How does a protein grip a surface that is greasy in one place and charged right beside it? This site on an IraD/Gp25-like domain-containing protein combines a helical face bearing leucine, isoleucine and alanine with acidic and basic side chains and a stretch of β-strand. Covering nonpolar groups is generally favorable, but any polar group taken out of water needs a new partner.

The target sequence is: MNGVNNRTGKRLSGVAHLRQSVSDILTTPIGSRVLVRDYGSDLFSLVDNPRDDLTRLQIIAASATALARWETRLKVRRVLVSFPEGESGCVLDIEGINKETNLPVRTGDITIYGKQL

The binder is a nanobody, which starts as: QVQLQESGGGLVQPGGSLRLSCAASGFTFSNVGMSWVRQAPGEGREWVSVISSDGSKTYYVDSVKGRFTIARDNVKNTLYLLMDSLKSDDTAVYYCAKFEKLSGRKYDIYWGQGTQVTVSS

In silico complex, binder last:
Amino acid sequence: MNGVNNRTGKRLSGVAHLRQSVSDILTTPIGSRVLVRDYGSDLFSLVDNPRDDLTRLQIIAASATALARWETRLKVRRVLVSFPEGESGCVLDIEGINKETNLPVRTGDITIYGKQL
Amino acid sequence: QVQLQESGGGLVQPGGSLRLSCAASGFTFSNVGMSWVRQAPGEGREWVSVISSDGSKTYYVDSVKGRFTIARDNVKNTLYLLMDSLKSDDTAVYYCAKFEKLSGRKYDIYWGQGTQVTVSS
Repeated sequence: MNGVNNRTGKRLSGVAHLRQSVSDILTTPIGSRVLVRDYGSDLFSLVDNPRDDLTRLQIIAASATALARWETRLKVRRVLVSFPEGESGCVLDIEGINKETNLPVRTGDITIYGKQL
Repeated sequence: QVQLQESGGGLVQPGGSLRLSCAASGFTFSNVGMSWVRQAPGEGREWVSVISSDGSKTYYVDSVKGRFTIARDNVKNTLYLLMDSLKSDDTAVYYCAKFEKLSGRKYDIYWGQGTQVTVSS
């Protein structure tokens, strides 16, 4: 078992903590946290829609607003949306600026799982 | 260089109507998907509607369906939000946002400055 405290965020560097926060926000369905019911994103309602440009716009809007709400240290600049062949869901890559350091930050491979079949 | 300027906000009674405008410059407006996003007092930002670059496809969140209409004029480089049957829950700062496709699957995001809409009796 790896001794890294991903569950608690303890001992993560500032950049690693920011990356963890971005992933956590986007992969947490709104309503799934008992004490903070509006935390997260509504991406899970979108990723099983047809894989067209309108769905991409909805995914971008949902991602950008969720991050603007819950991760105020990040200025989101770009979102990459990938639809893996043969799998439901999508994969997100977020590029932005860390407002505290004014340096670019990127976190990728953020997987939003869709329904099986 | 990119500029998005929202206007048309104001104070209105419940049941009233407003038309928001977003004047766009510094990019090729007709190539870009657009969105309206709002932020209510004490709340985070939530997206309201999206429109495709040619205006042919739109989507609205359930809370505004049937009351709000997103439209664009690609000749005047302007995005619109026509709001009818306004409710107190619609009180927010409304932002226009551009989602510009840079390459393949990558999108550049830019927000406007916002315009205040207040619905109160």

All structures and binding effects here are computed rather than measured. Numbering runs sequentially along each chain and follows no antibody scheme. Each design is made from, and compared with, the best one so far, called the template.

Is there any binding benefit from p.Tyr107Leu? None: it is predicted to be a severe liability. Tyr107, in the binder's CDR3 loop, rests against target Arg56 and Ile60 and makes a backbone hydrogen bond with target Val79. With leucine, the nanobody cannot be placed reliably, so there are no new contacts to inspect. A smaller, branched side chain may be a poor substitute for the broad ring.

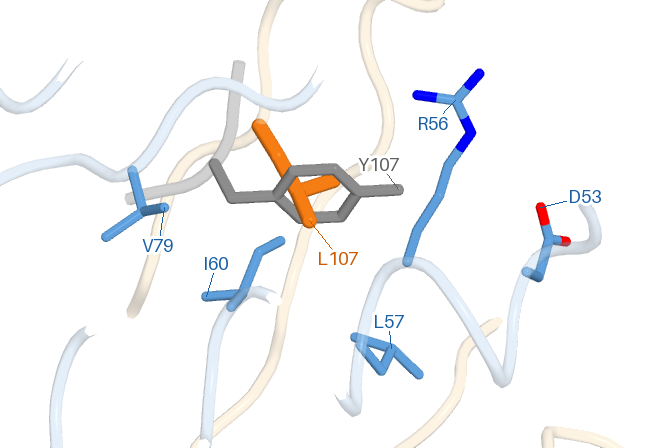
The change p.Tyr107Leu, with the old side chain gray, the new one orange, and target residues including Arg56, Ile60 and Val79 blue. Throughout, dashed lines are the polar contacts of just the one model drawn; the text counts only contacts that most of the models share.

Does p.Ser52Thr improve recognition of the target? Yes, predicted recognition improves. Serine at this CDR2 position only grazes target Leu57, whereas threonine settles against target Leu54. Threonine keeps the hydroxyl and adds a methyl group, which plausibly covers a little more nonpolar surface. This design becomes the template.

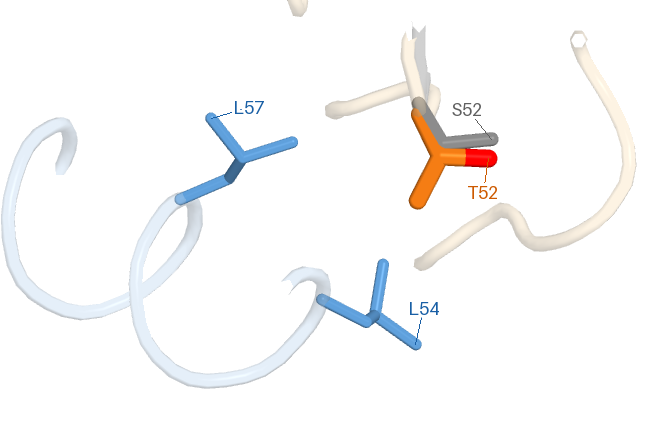
The change p.Ser52Thr beside target Leu54 and Leu57.

Is p.Tyr107Trp beneficial, detrimental or neutral? Neutral, by prediction. Tryptophan keeps the tyrosine's contacts and also reaches target Leu57. Elsewhere, binder Trp47 gains target Thr65 while binder Tyr59 loses target Leu54. Another aromatic ring apparently serves about as well, and the template keeps tyrosine.

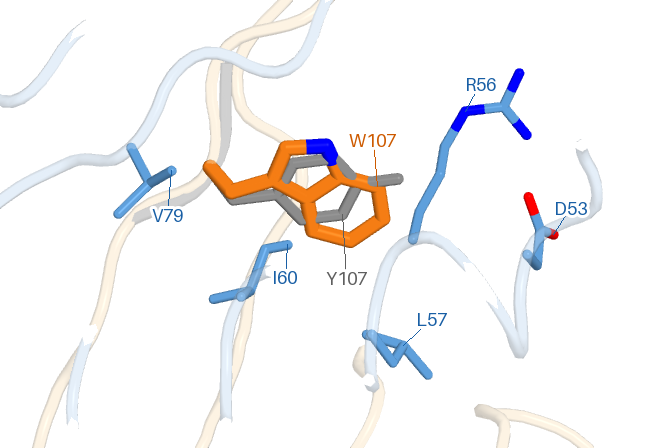
The change p.Tyr107Trp near target Arg56, Leu57, Ile60 and Val79.

Does binding gain anything from p.Lys57Val? No, a large loss is predicted. Lys57 in CDR2 forms a salt bridge with target Asp52 and lies against target Leu54, jobs suited to a charged tip on a long hydrocarbon stem. Valine has neither the charge nor the reach, a likely cause of the loss, although its modelled complex is too uncertain to confirm this.

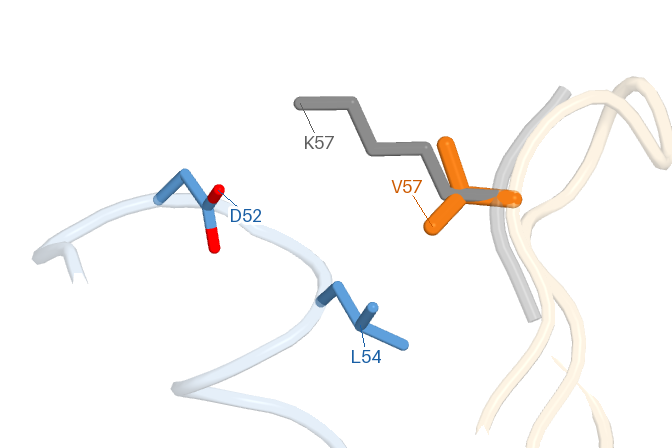
The change p.Lys57Val beside target Asp52 and Leu54.

Do p.Thr52Phe and p.Phe99Ser together improve recognition? No, predicted recognition worsens sharply, and no dependable binding arrangement emerges. In the template, binder Thr52 touches target Leu54, and Phe99 in CDR3 covers target Leu57, Ile60 and Ala61. A ring at position 52 might crowd the helix, while serine at 99 might leave it poorly covered. Either change could be responsible.

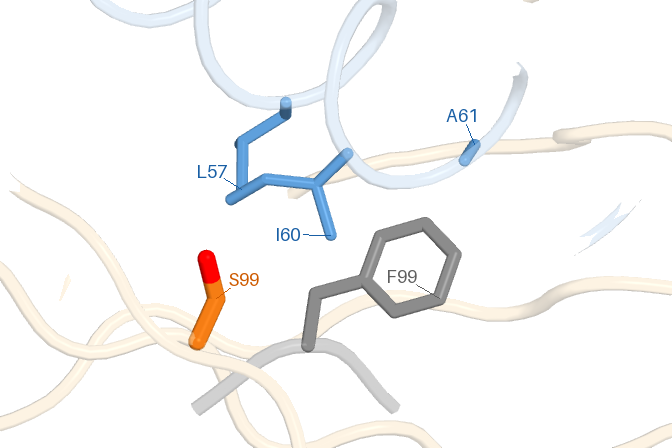
The change p.Phe99Ser facing target Leu57, Ile60 and Ala61.

Would you call p.Val50Ile with p.Lys57Ile beneficial, detrimental or neutral? Strongly detrimental, in the prediction. Binder Val50, in CDR2, ordinarily meets target Leu57, and binder Lys57 engages target Asp52 and Leu54. The new complex is too uncertain to read. Isoleucine cannot form the salt bridge, which fits the earlier valine result, but extra bulk at position 50 may contribute too.

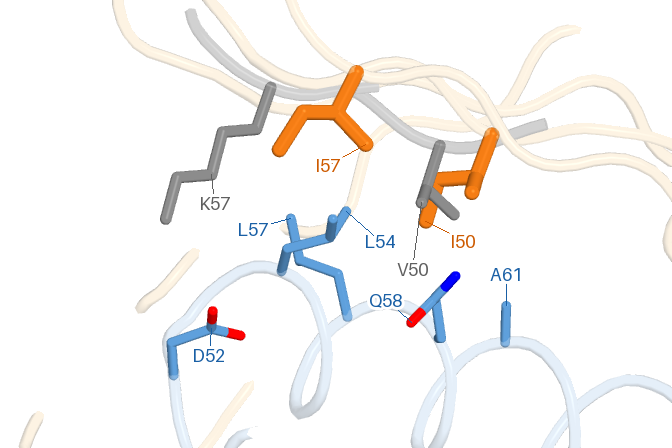
The changes p.Val50Ile and p.Lys57Ile near target Asp52, Leu54 and Leu57.

Is there any binding benefit from p.Thr58Phe? Yes, a predicted benefit. Both threonine and phenylalanine at this CDR2 position merely brush target Leu54, so the contacts do not explain the gain. Phe58 joins Thr52 in the template.

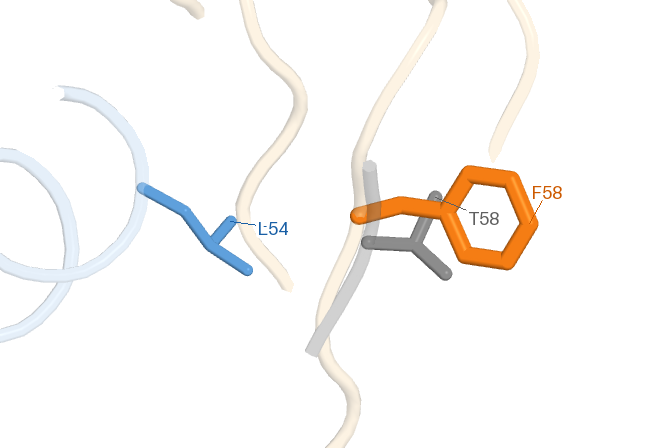
The change p.Thr58Phe near target Leu54.

Does p.Val50Lys give better recognition? No, predicted recognition is far worse. The binder's valine sits against target Leu57, a match of two nonpolar side chains. Lysine yields no trustworthy placement of the nanobody. A reasonable inference is that its long, charged side chain is costly to bury against a leucine.

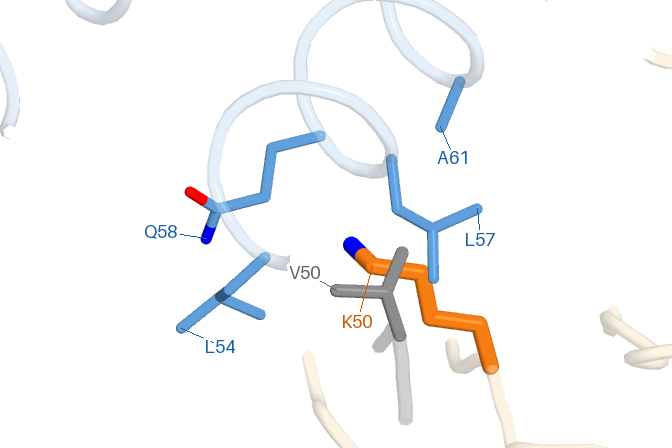
The change p.Val50Lys facing target Leu54, Leu57, Gln58 and Ala61.

Is the pairing of p.Lys57Arg and p.Lys101Arg helpful, harmful or neutral? It is computed to be neutral. Binder Arg57 preserves the salt bridge to target Asp52 and the contact with target Leu54. In CDR3, Lys101 has no consistent partner, while its replacement brings a positive charge near target Arg56. Both changes could be harmless, or their effects could cancel. Neither is carried forward from this design.

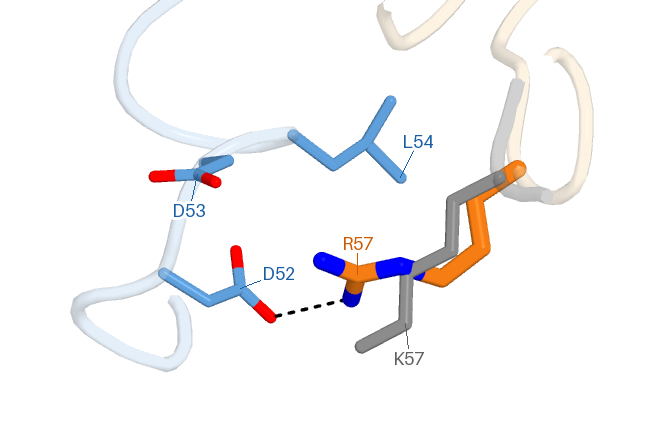
The change p.Lys57Arg beside target Asp52, Asp53 and Leu54.

Does binding benefit from p.Arg105Gly together with p.Lys106Tyr? Yes, a gain is predicted, and both CDR3 changes enter the template. Glycine gives up the arginine's packing against target Val81 and Ser82 but keeps the backbone hydrogen bond to Val81. Binder Lys106 has a salt bridge with target Glu95, yet also lies near the positive charge of target Arg78. Tyrosine retains the packing against target Arg78 and Leu80 and hydrogen-bonds to the target's Arg106. Relief from repulsion may outweigh the lost bridge, though this design cannot divide the credit between its changes.

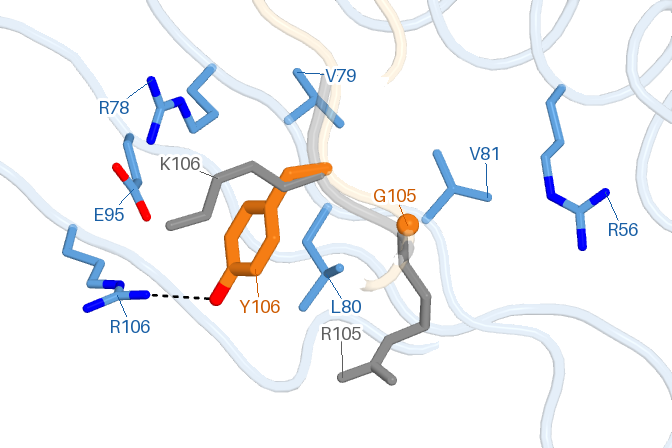
The changes p.Arg105Gly and p.Lys106Tyr with target Arg78, Leu80, Val81, Glu95 and Arg106.

Does p.Gly33Glu improve recognition of the target? No, modelled recognition worsens. Glycine in CDR1 hardly reaches target Leu57, and glutamate does lie against it. However, binder Thr52 loses target Leu54, and binder Lys57 loses its bridge to target Asp52. The added side chain seems to buy a poorly matched contact at the expense of useful ones nearby.

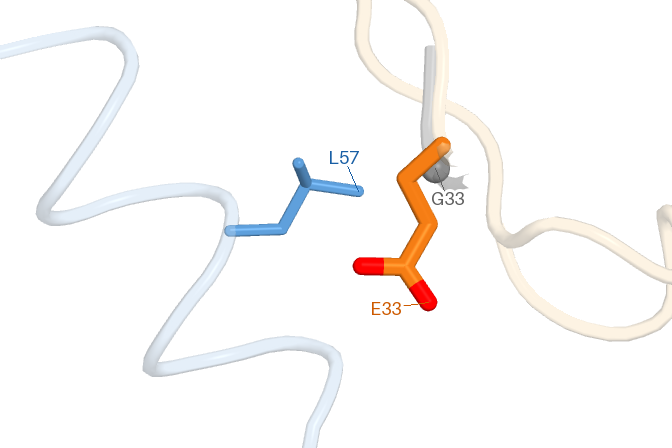
The change p.Gly33Glu beside target Leu57.

Which word fits p.Tyr107Val with p.Ile109Met: beneficial, detrimental or neutral? Detrimental, by a wide predicted margin. Valine keeps target Ile60 but loses target Arg56. Methionine, also in CDR3, keeps target Ile60 and trades target Val79 for Ala64 and Val76. Among other shifts, binder Arg45 and Tyr59 lose target Thr65 and Leu54, respectively. The backbone bonds to target Val79 and Arg77 survive, suggesting that backbone pairing is not enough without well-fitted side chains.

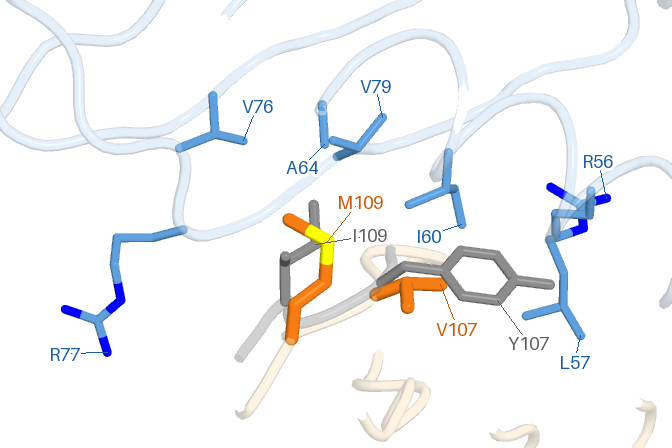
The changes p.Tyr107Val and p.Ile109Met with target Arg56, Ile60, Ala64, Val76 and Val79.

Is anything gained from p.Val50Ile with p.Phe58Ser? No, the pair is a predicted liability. Isoleucine adds target Leu54 and Gln58 to the valine's contact with target Leu57, while binder position 58 still only skims Leu54. Binder Tyr106 gains contacts too, but framework Val37 and Arg45 lose target Thr65, and framework Trp47 loses target Ala62. Extra bulk may lift the framework away, or removing the favorable Phe58 may account for the decline.

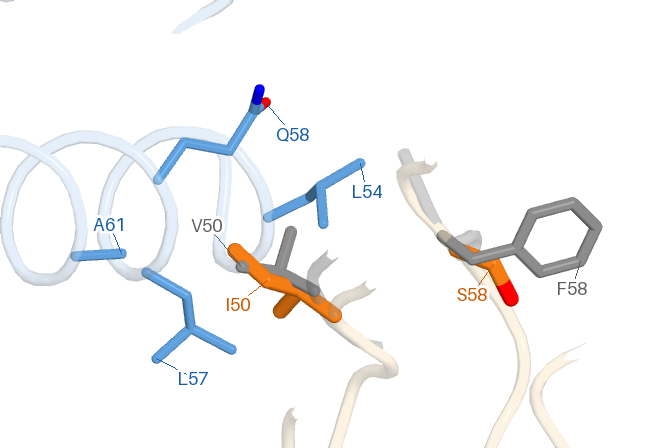
The changes p.Val50Ile and p.Phe58Ser near target Leu54, Leu57 and Gln58.

Do p.Ser35Leu and p.Phe99Ile confer better recognition? No, predicted recognition is essentially unaffected, and the template stays. Isoleucine holds target Leu57 and Ile60 but lacks the phenylalanine's contact with target Ala61. Leucine in CDR1 now covers that alanine, which serine scarcely reaches. The two binder positions may be sharing out the same nonpolar surface differently.

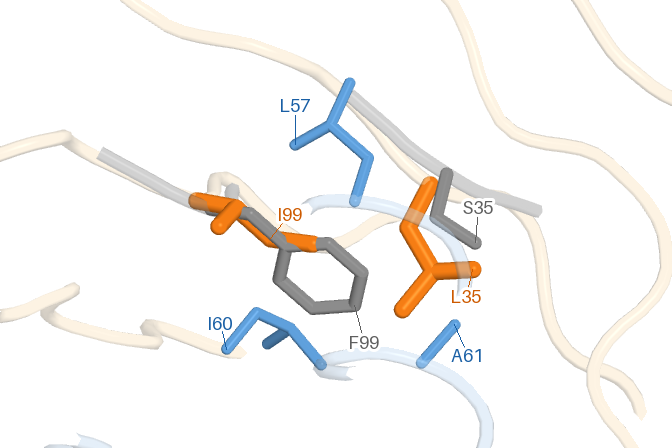
The changes p.Ser35Leu and p.Phe99Ile facing target Leu57, Ile60 and Ala61.

Is p.Lys57Ile with p.Leu102Glu beneficial, detrimental or neutral? Detrimental, as computed. Isoleucine still touches target Leu54, but the salt bridge to target Asp52 is gone. Position 102 in CDR3 has only glancing contact with target Arg78 before and after. Binder Thr52 also loses target Leu54, and binder Tyr106 its hydrogen bond to target Arg106. The result fits a need for positive charge at binder position 57, without ruling out a cost from the glutamate.

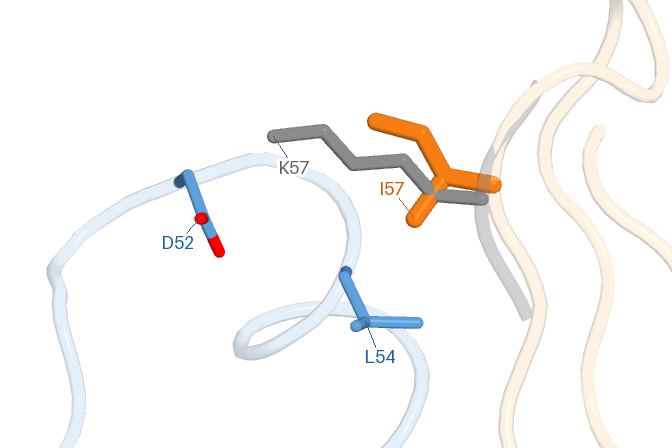
The change p.Lys57Ile beside target Asp52 and Leu54.

Is there any binding benefit from p.Tyr59Asn with p.Tyr107Gln? None: binding is expected to suffer. Asparagine in CDR2 keeps target Gln58 but loses target Leu54. Glutamine keeps target Ile60 and the backbone bond to target Val79 but loses target Arg56. Some contacts form elsewhere, while binder Gly105 loses its bond to target Val81. Smaller polar amides probably cover this surface less well than rings, though neither change is tested alone.

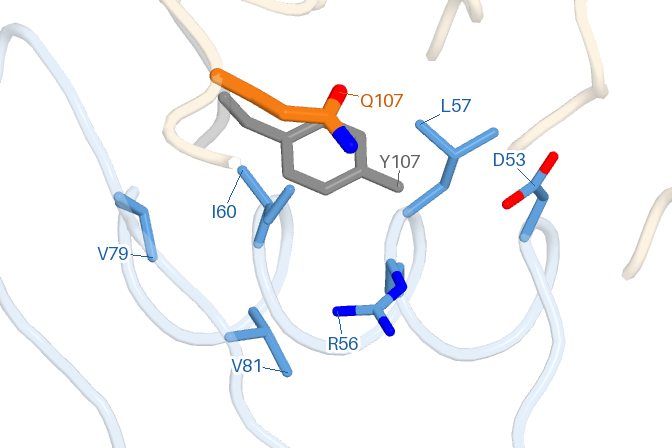
The change p.Tyr107Gln near target Arg56, Ile60, Val79 and Val81.

Do p.Lys57Arg and p.Gly104Ser improve recognition? Yes, predicted recognition improves, and both enter the template. Arginine engages target Asp52 and Leu54 as lysine does, and serine in CDR3, like glycine, only grazes target Leu80. The differences lie elsewhere: binder Tyr106 gains packing against target Val79 and Asp93 and a hydrogen bond to target Glu95. Meanwhile, binder Lys101 loses a salt bridge to target Asp53, and binder Gly105 its backbone bond to target Val81. CDR3 may be settling into a better fit, but neither change can claim the gain alone.

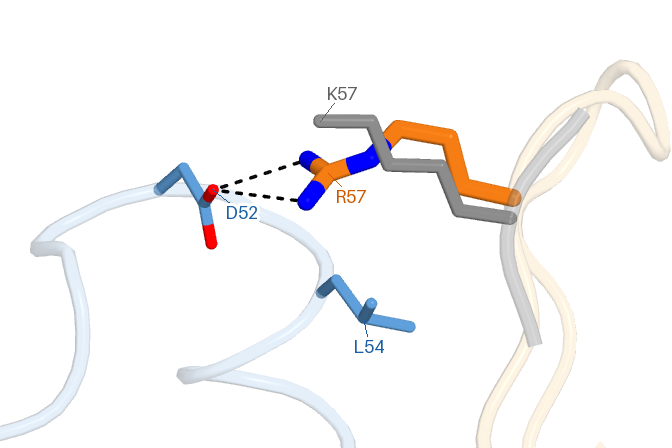
The change p.Lys57Arg beside target Asp52 and Leu54.

Would you judge p.Gly105Phe helpful, harmful or neutral? Harmful, according to the prediction. Glycine makes only faint contact with target Val79 and Leu80, while phenylalanine leans on Leu80 and restores the backbone bond to target Val81. Yet binder Tyr106 loses target Val79 and Asp93, and binder Tyr107 loses target Leu57. The local gain appears to pull the neighboring rings out of place.

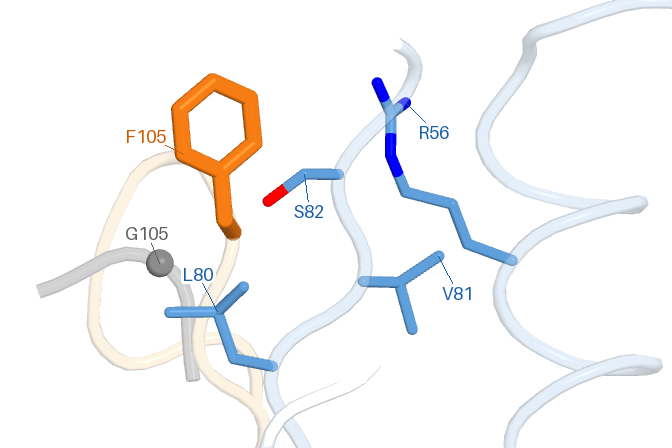
The change p.Gly105Phe near target Leu80, Val81 and Ser82.

Does binding benefit from p.Gly105Arg? No, it is a large predicted liability. Unlike glycine, arginine lies firmly against target Leu80 and Ser82 and hydrogen-bonds to Ser82 and the backbone of target Val81. Binder Lys101 also regains its bridge to target Asp53. Still, binder Tyr106 and Tyr107 lose the same contacts as with phenylalanine. Two chemically different side chains cause the same disturbance, which suggests that glycine's small size or flexibility matters in this template.

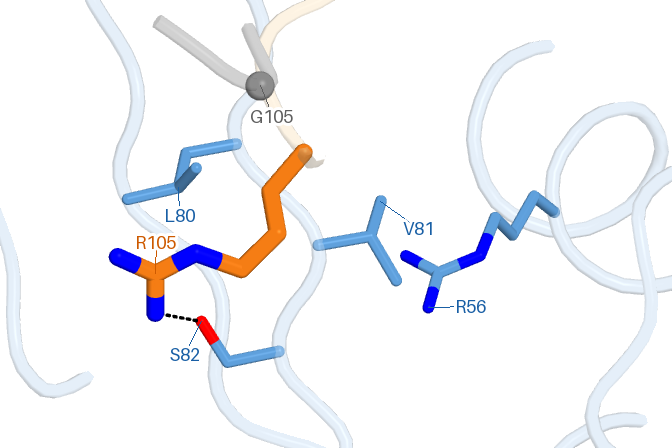
The change p.Gly105Arg near target Leu80, Val81 and Ser82.

The best design overall carries p.Ser52Thr, p.Lys57Arg, p.Thr58Phe, p.Gly104Ser, p.Arg105Gly and p.Lys106Tyr. It is predicted to bind far better than the starting nanobody, and its interface is modelled with confidence.

Its sequence is: QVQLQESGGGLVQPGGSLRLSCAASGFTFSNVGMSWVRQAPGEGREWVSVITSDGSRFYYVDSVKGRFTIARDNVKNTLYLLMDSLKSDDTAVYYCAKFEKLSSGYYDIYWGQGTQVTVSS

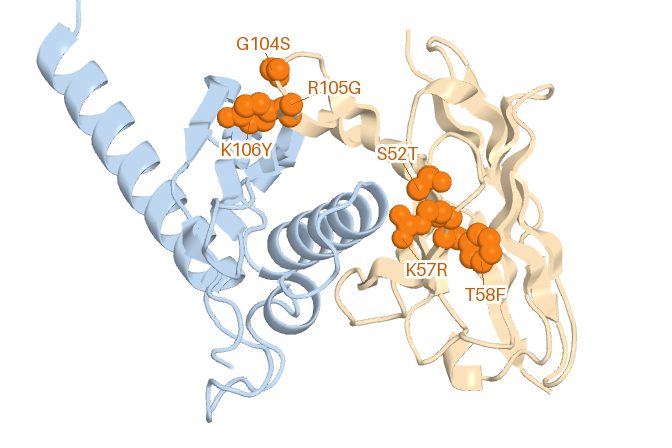
The whole final complex, with the target pale blue, the binder pale orange, and side chains that differ from the start as orange spheres.

What, then, does this target want from a binder? Over its helical face, the predictions favor closely fitted nonpolar contact from binder Val50, Thr52, Tyr59 and Phe99, with isoleucine at 99 tolerated alongside Leu35. They favor a long, positive side chain at binder position 57 to reach target Asp52, and phenylalanine at binder position 58 for reasons the contacts leave open. Framework Val37, Arg45, Trp47 and Trp111 extend the covered surface, and binder Glu43 and Asp108 pair with target Arg69 and Arg78, although none of these is varied.

In CDR3, the predictions favor an aromatic ring at 107, either tyrosine or tryptophan, which together with binder Ile109 touches the helix while pairing with the target's strand backbone. They also favor glycine at 105, in a loop that carries Ser104 and lays Tyr106 across the target's strands.

The predictions argue against shrinking the binder's ring at 107, removing the charge at 57, placing lysine at 50 or glutamate at 33, and adding bulk at 105. A side chain that gains contacts of its own can still lower predicted binding, so judge each change also by what happens to its neighbors.